User: How can a nanobody grip a largely helical surface where acidic side chains, which need polar partners, sit among nonpolar ones, which favor burial? The target is a DUF3168 domain-containing protein from Actinomycetes.

Target: MRPPDIKQQLLAHLADILAVPAYSTRPDGPDAPVRFVRVTATGGDGRHSRVAYTVQLTIDSYAESTGRAARLAMDVDEAMHALPATPLPVTTPVTGTAPAESPDPDTTQARYTATYQLPTIIQ

Starting nanobody: QVQLQESGGGLVQAGGSLRLSCKASGIIISDYHMTWYRQAPGKERELVALITTSGLTYTVDSVKGRFTISRDNVQNTVYLEMNNLKPEDTAVYYCNAMDAYTHEQYWGQGTQVTVSS

This is the structural model for those sequences.
Amino acid sequence: MRPPDIKQQLLAHLADILAVPAYSTRPDGPDAPVRFVRVTATGGDGRHSRVAYTVQLTIDSYAESTGRAARLAMDVDEAMHALPATPLPVTTPVTGTAPAESPDPDTTQARYTATYQLPTIIQ
Amino acid sequence: QVQLQESGGGLVQAGGSLRLSCKASGIIISDYHMTWYRQAPGKERELVALITTSGLTYTVDSVKGRFTISRDNVQNTVYLEMNNLKPEDTAVYYCNAMDAYTHEQYWGQGTQVTVSS
């Protein structure tokens, strides 16, 4: 039995519930959207039992301004804490950092960042 | 005591519409993520739709475009508007409230929806 691919499931879910594009790699180039979210797997505690483990994900919320990025990040935060109510294999408690302003160091795009711990079940 | 009371179920012809309501007491739903679940006989309970405290909605693929979840925080009530009903939608529908902060959950007793062909 293997752990679910929670990152890929989460990308699809966030794109749906937030109505913005969701990526694992920041898009670039002249046609890249200004408003989007990025999901990065940043670790976790690994396997806790035969049926459970914790995944750590970092979510970057990009928008046209820092105020709009903050608002998108609040919607992300709400969606992440609501994950146990969805069909995704995430249980309670979901925990995370408060979304924080963190302009993109390479592009200076307006961005907020938060990190979440997702208890997951092996299906 | 927390109570979630579903209503609005019944018998309807395929292609018809129903609106389910979930009236809450003992909690203020503005602090809760609200969901509708359904369970057909002999099957596992499955999520149908979710609405967050801020109004973000999620609807499962099998009912997307046909079912709409909404909330009225003034009436302390959550709705499920069900259109173009199919026999496969026949189930007991349950309301669930999850505290957005503590993740504690409460369940209603359910309302039967039966869709005849």

Model: It has to cover nonpolar surface while replacing the hydrogen bonds that buried polar groups would otherwise make with water. All structures and outcomes here are computed predictions, untested by experiment. Numbering runs sequentially along each chain and follows no antibody scheme.

User: Does Thr52→Asn in CDR2 bind more tightly or more loosely than the starting design?

Model: Far more loosely, by prediction. Thr52 hydrogen-bonds to target Glu78 and rests against it, whereas the variant cannot be placed reliably. Asparagine also forms hydrogen bonds, so threonine's shape probably matters too.

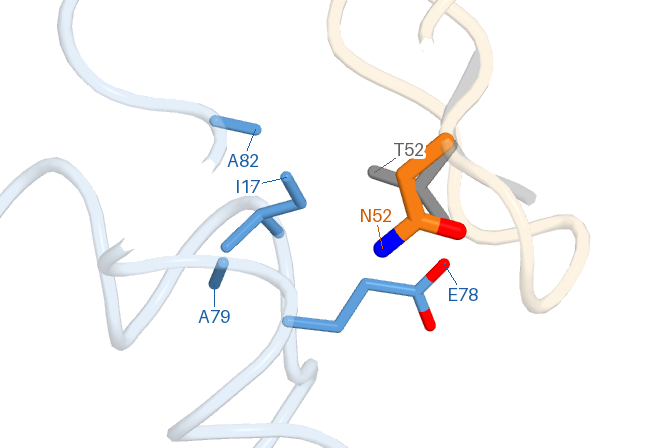
Thr52→Asn overlaid on the earlier pose, with the old side chain gray, the new one orange, and target residues including Glu78 and Ala82 blue. Throughout, dashed lines are the polar contacts of just the one model drawn; the text counts only contacts that most of the models share.

User: Summarise what Ser54→Thr in CDR2 does.

Model: Predicted binding is essentially unaltered. The backbone hydrogen bond to target Glu78 survives, while the side-chain bond gives way to packing, which may compensate. Ser54 stays.

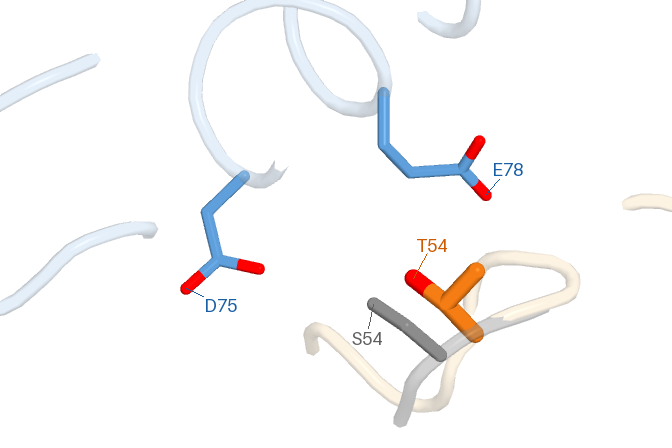
Ser54→Thr beside target Asp75 and Glu78.

User: Give a verdict on Leu56→Met in CDR2: tighter, looser or the same?

Model: Looser, as modelled. Leucine lies against target Ile17, Asp75 and Ala79. With methionine the binding geometry is uncertain; its flexible, unbranched chain may fit this patch less well.

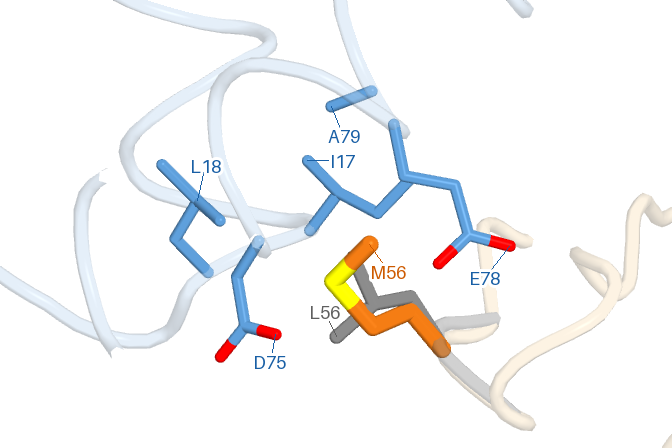
Leu56→Met near target Ile17, Asp75 and Ala79.

User: Does Leu56→Arg tighten or loosen binding?

Model: It loosens predicted binding greatly, leaving no dependable pose. A long, charged side chain probably cannot replace leucine against target Ile17, even with Asp75 nearby.

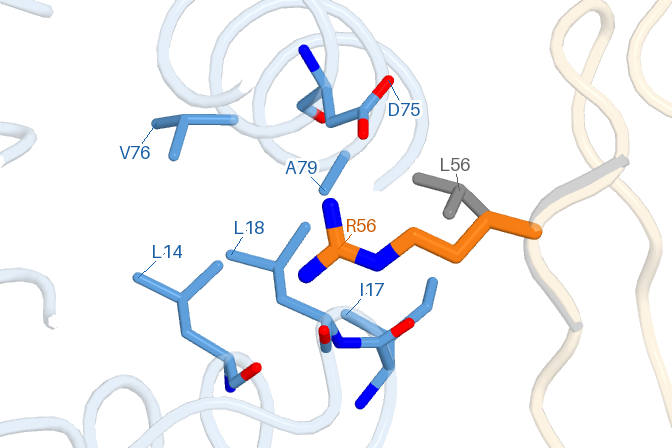
Leu56→Arg overlaid on the earlier pose, near target Ile17, Leu18 and Asp75.

User: What is the consequence of Leu50→Val in CDR2?

Model: Sharply reduced binding is predicted. Leucine only grazes target Ala85 and Thr86, and the variant's placement is uncertain. Such light contacts do not explain so large a loss.

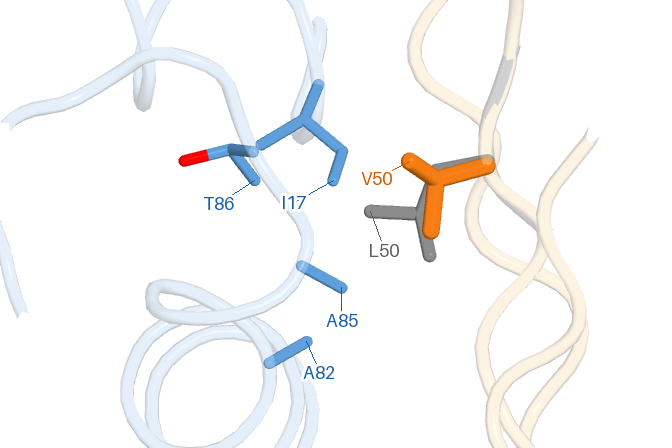
Leu50→Val near target Ala82, Ala85 and Thr86.

User: Your verdict on Leu50→Asn?

Model: Much looser in the prediction, with no trustworthy pose. A polar amide may be a poor replacement for leucine at the edge of target Ala85.

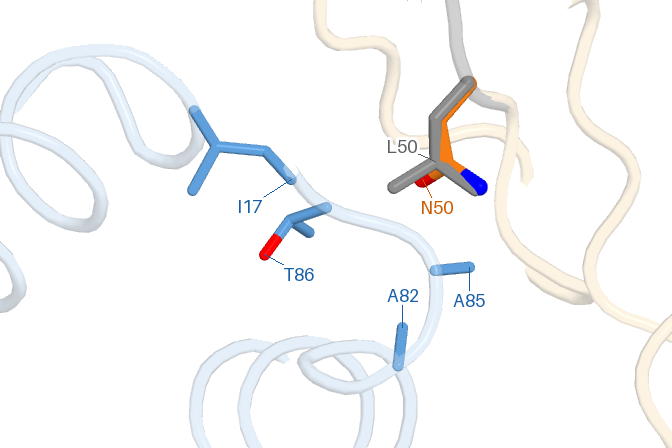
Leu50→Asn near target Ala82, Ala85 and Thr86.

User: Does Leu50→Ile bind more tightly or more loosely?

Model: Far more loosely, as computed, and again without a reliable placement. Isoleucine matches leucine in size and nonpolar character, so the three substitutions together suggest that leucine's particular shape matters, perhaps for the nanobody's own packing.

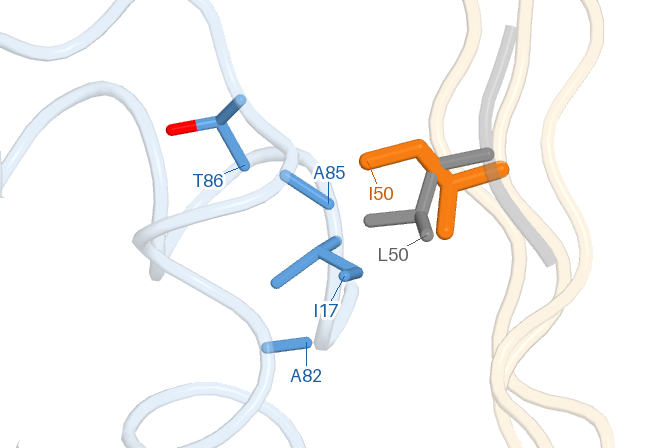
Leu50→Ile near target Ile17, Ala85 and Thr86.

User: Summarise Tyr58→Phe in CDR2.

Model: Expected binding is about unchanged. Both rings lie against target His13, Asp16 and Ile17, although phenylalanine loses the contact with Pro87. The ring seems to matter more than its hydroxyl. Tyr58 stays.

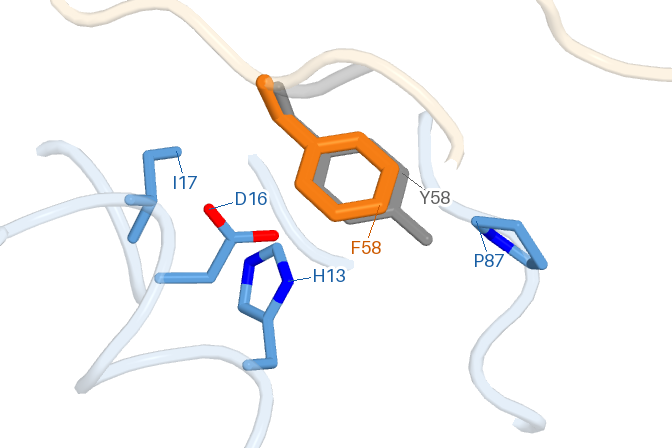
Tyr58→Phe with target His13, Asp16, Ile17 and Pro87.

User: Leu56→Pro: tighter, looser or the same?

Model: Much looser by prediction, with no settled pose. Proline probably cannot reach across target Ile17, Asp75 and Ala79 as leucine does, and it may distort the loop. The starting design remains the running best.

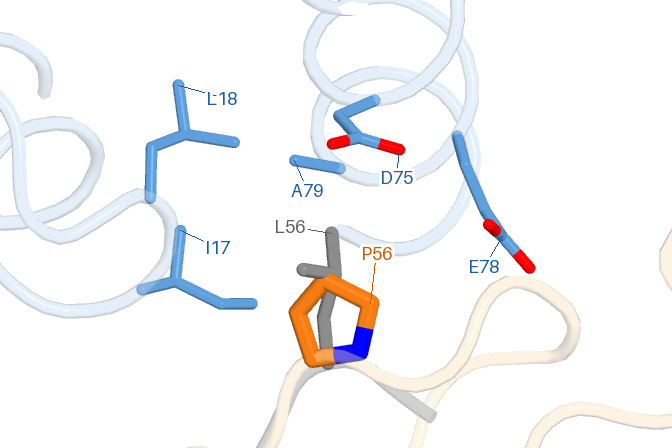
Leu56→Pro overlaid on the earlier pose, near target Ile17, Asp75 and Ala79.

User: Does His33→Phe in CDR1 bind more tightly or more loosely?

Model: Far more tightly, as modelled. Histidine touches target Ala82, while phenylalanine covers both His81 and Ala82. Binder Leu50 also gains contact with target Ala82, though binder Met98 loses target Ala85. A larger, nonpolar ring plausibly buries this helix face better. Phe33 joins the running best.

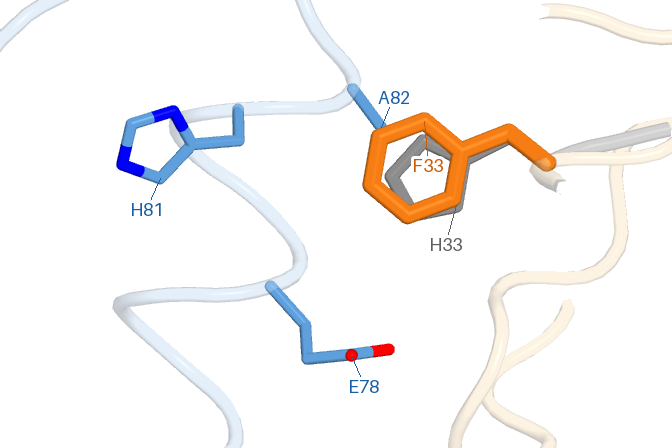
His33→Phe with target Glu78, His81 and Ala82.

User: What does Ala100→Ser in CDR3 do to binding?

Model: It enhances predicted binding. Alanine has no steady target contact, and serine merely brushes target His81. Elsewhere, binder Met98 gains contact with target Ala82 and Pro84, and binder His103 gains a hydrogen bond to target His81. The benefit may therefore come from repositioning the loop. Ser100 is carried forward.

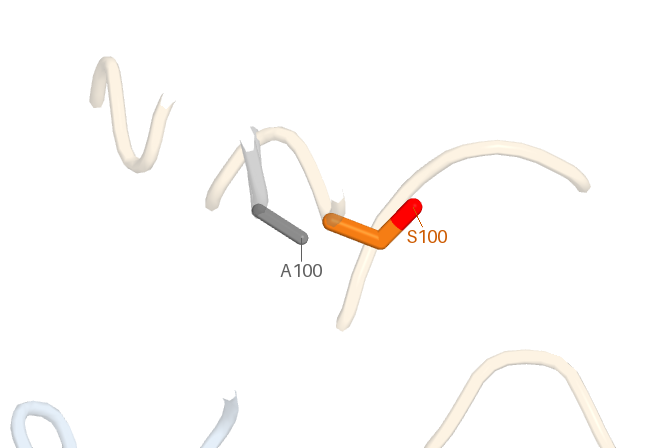
Ala100→Ser, with no target residue close enough to draw.

User: Your verdict on Ile29→Phe in CDR1?

Model: Tighter, by prediction. Neither residue touches the target consistently, so the contacts leave this gain unexplained. The running best now carries Phe29, Phe33 and Ser100.

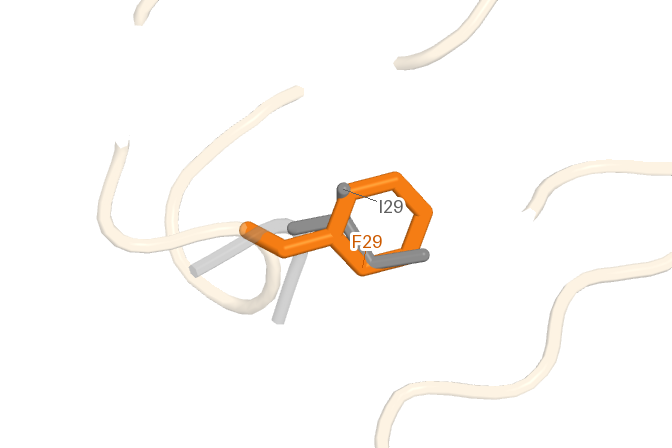
Ile29→Phe, with no target residue near enough to show.

User: Does Tyr101→Lys in CDR3 tighten or loosen binding?

Model: Neither; it is expected to bind about as well. Both side chains lack a lasting target contact, which may be why such different chemistry is tolerated. Tyr101 stays.

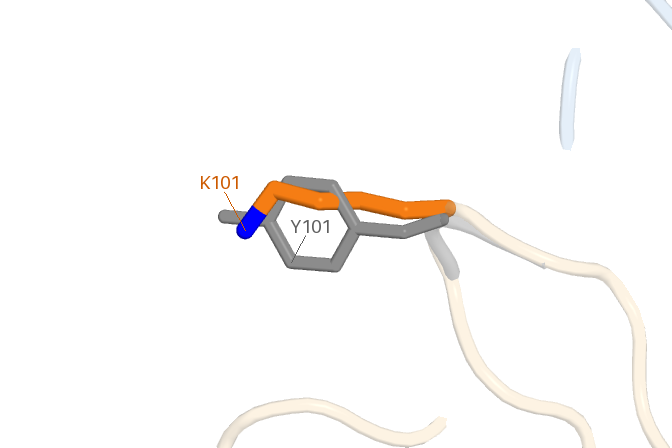
Tyr101→Lys, with no target residue within drawing range.

User: Summarise the step Thr53→Leu in CDR2.

Model: Computed binding is roughly unaltered. Leucine keeps the backbone hydrogen bond to target Glu78 and trades the side-chain bond for packing. A close approach of like charges, binder Asp61 and target Asp16, also disappears. As at position 54, the side-chain bond appears replaceable. Thr53 stays.

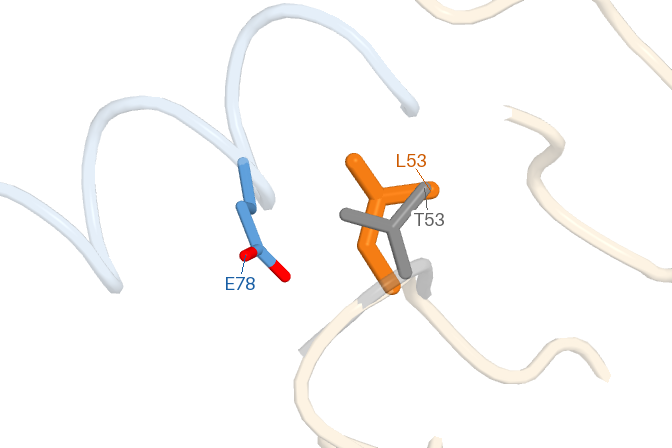
Thr53→Leu beside target Glu78.

User: Give a verdict on Thr52→Arg.

Model: Much looser, as predicted. Threonine's close, hydrogen-bonded fit to target Glu78 gives way to an uncertain pose. Arginine could in principle pair with glutamate, but like asparagine it probably fits this space poorly.

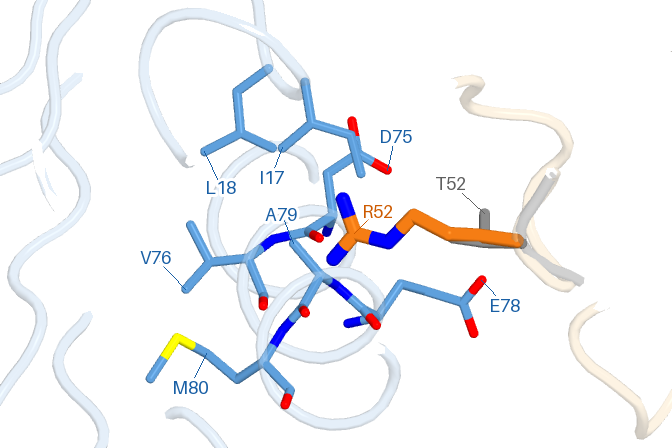
Thr52→Arg overlaid on the earlier pose, near target Asp75, Glu78 and Ala79.

User: Does Met98→Gln in CDR3 bind more tightly or more loosely than the running best?

Model: Far more loosely in the prediction. Methionine rests on target Ala82 and Pro84, whereas glutamine only skims Ala85. Binder Tyr58 gains target Pro87, but binder Phe33 and Leu50 lose target Glu78 and Ala82, respectively, and framework Tyr37 loses its hydrogen bond to the target's Ala85 backbone. An amide on this nonpolar patch seems to unsettle the wider interface.

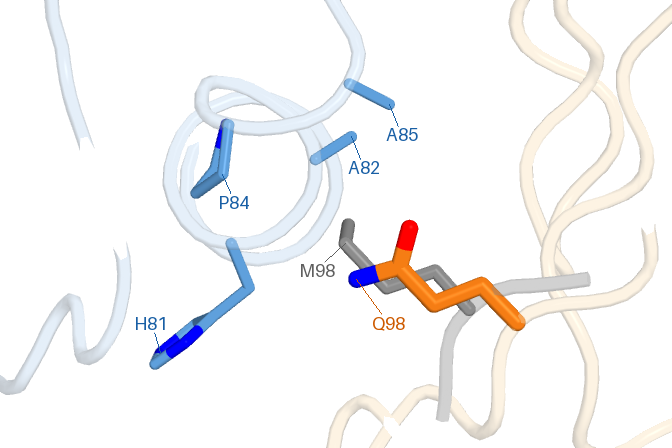
Met98→Gln with target His81, Ala82, Pro84 and Ala85.

User: What is the consequence of His103→Phe in CDR3?

Model: Greatly reduced predicted binding. Histidine hydrogen-bonds to both the backbone and side chain of target His81 and nestles against His81, Thr92, Pro93 and Val94. Phenylalanine keeps much of that packing, exchanging Val94 for Pro84, but cannot make those bonds, which probably accounts for the loss. Binder Tyr37 and Leu50 again lose their partners, while binder Tyr58 trades target Asp16 for Pro87.

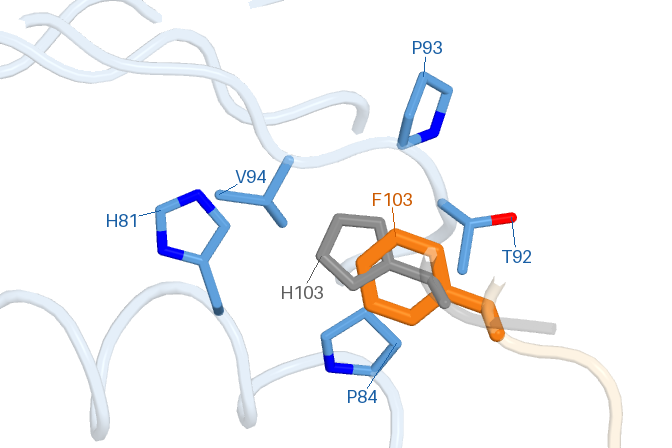
His103→Phe with target His81, Pro84, Thr92, Pro93 and Val94.

User: Glu104→Gln in CDR3: tighter, looser or the same?

Model: About the same, as modelled. Neither residue steadily engages the target, so this charge appears to matter little. Glu104 stays.

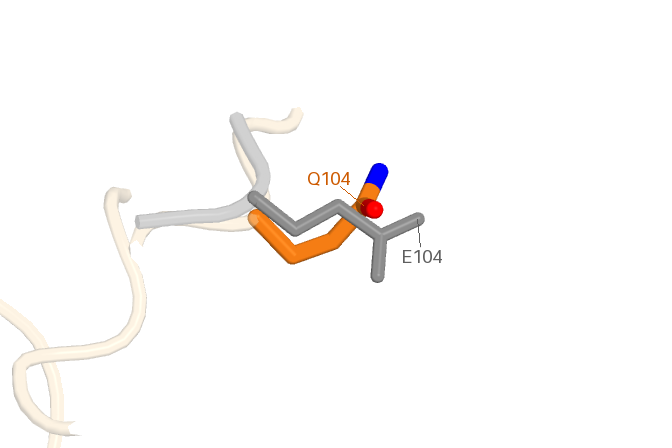
Glu104→Gln, with no target residue close enough to draw.

User: Which design is best overall?

Model: The one carrying Ile29→Phe, His33→Phe and Ala100→Ser. It is predicted to bind far better than the start, and its interface is modelled with confidence.

Final nanobody: QVQLQESGGGLVQAGGSLRLSCKASGIIFSDYFMTWYRQAPGKERELVALITTSGLTYTVDSVKGRFTISRDNVQNTVYLEMNNLKPEDTAVYYCNAMDSYTHEQYWGQGTQVTVSS

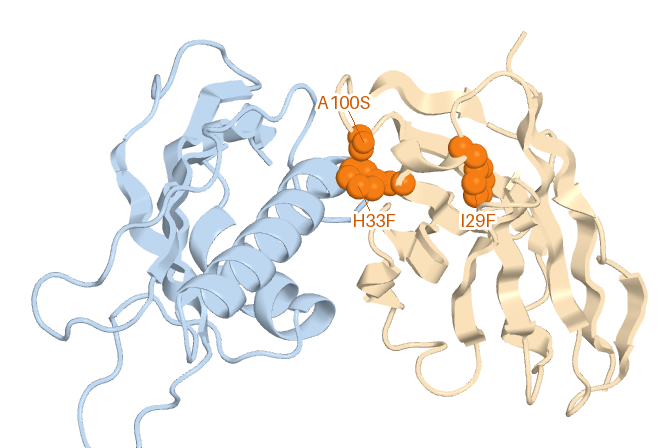
The final complex, with the target pale blue, the binder pale orange and the side chains that differ from the start as orange spheres.

User: What does this target want from a binder?

Model: The predictions favor a CDR2 that surrounds target Glu78 with hydrogen bonds, from compact Thr52 and the backbone at positions 53 and 54, where the side chains have some freedom.

Around that polar anchor, they favor well-fitted nonpolar groups: binder Phe33, Leu50 and Met98 around target Ala82, and binder Leu56 plus an aromatic ring at 58 against target Ile17. Binder position 103 appears to need histidine's hydrogen bonds to target His81. Binder Phe29 and Ser100 help, perhaps indirectly.

The modelled framework adds contacts that no substitution tests: Tyr37 bonds to the target's Ala85 backbone, Leu47 meets target Pro87, and Lys64 forms a salt bridge with target Asp16.

The predictions disfavor arginine at binder positions 52 and 56 despite the nearby acids, amides at 50, 52 and 98, and phenylalanine at 103. At the two leucines, 50 and 56, even the nonpolar replacements tried fare worse, which suggests that shape counts alongside chemistry.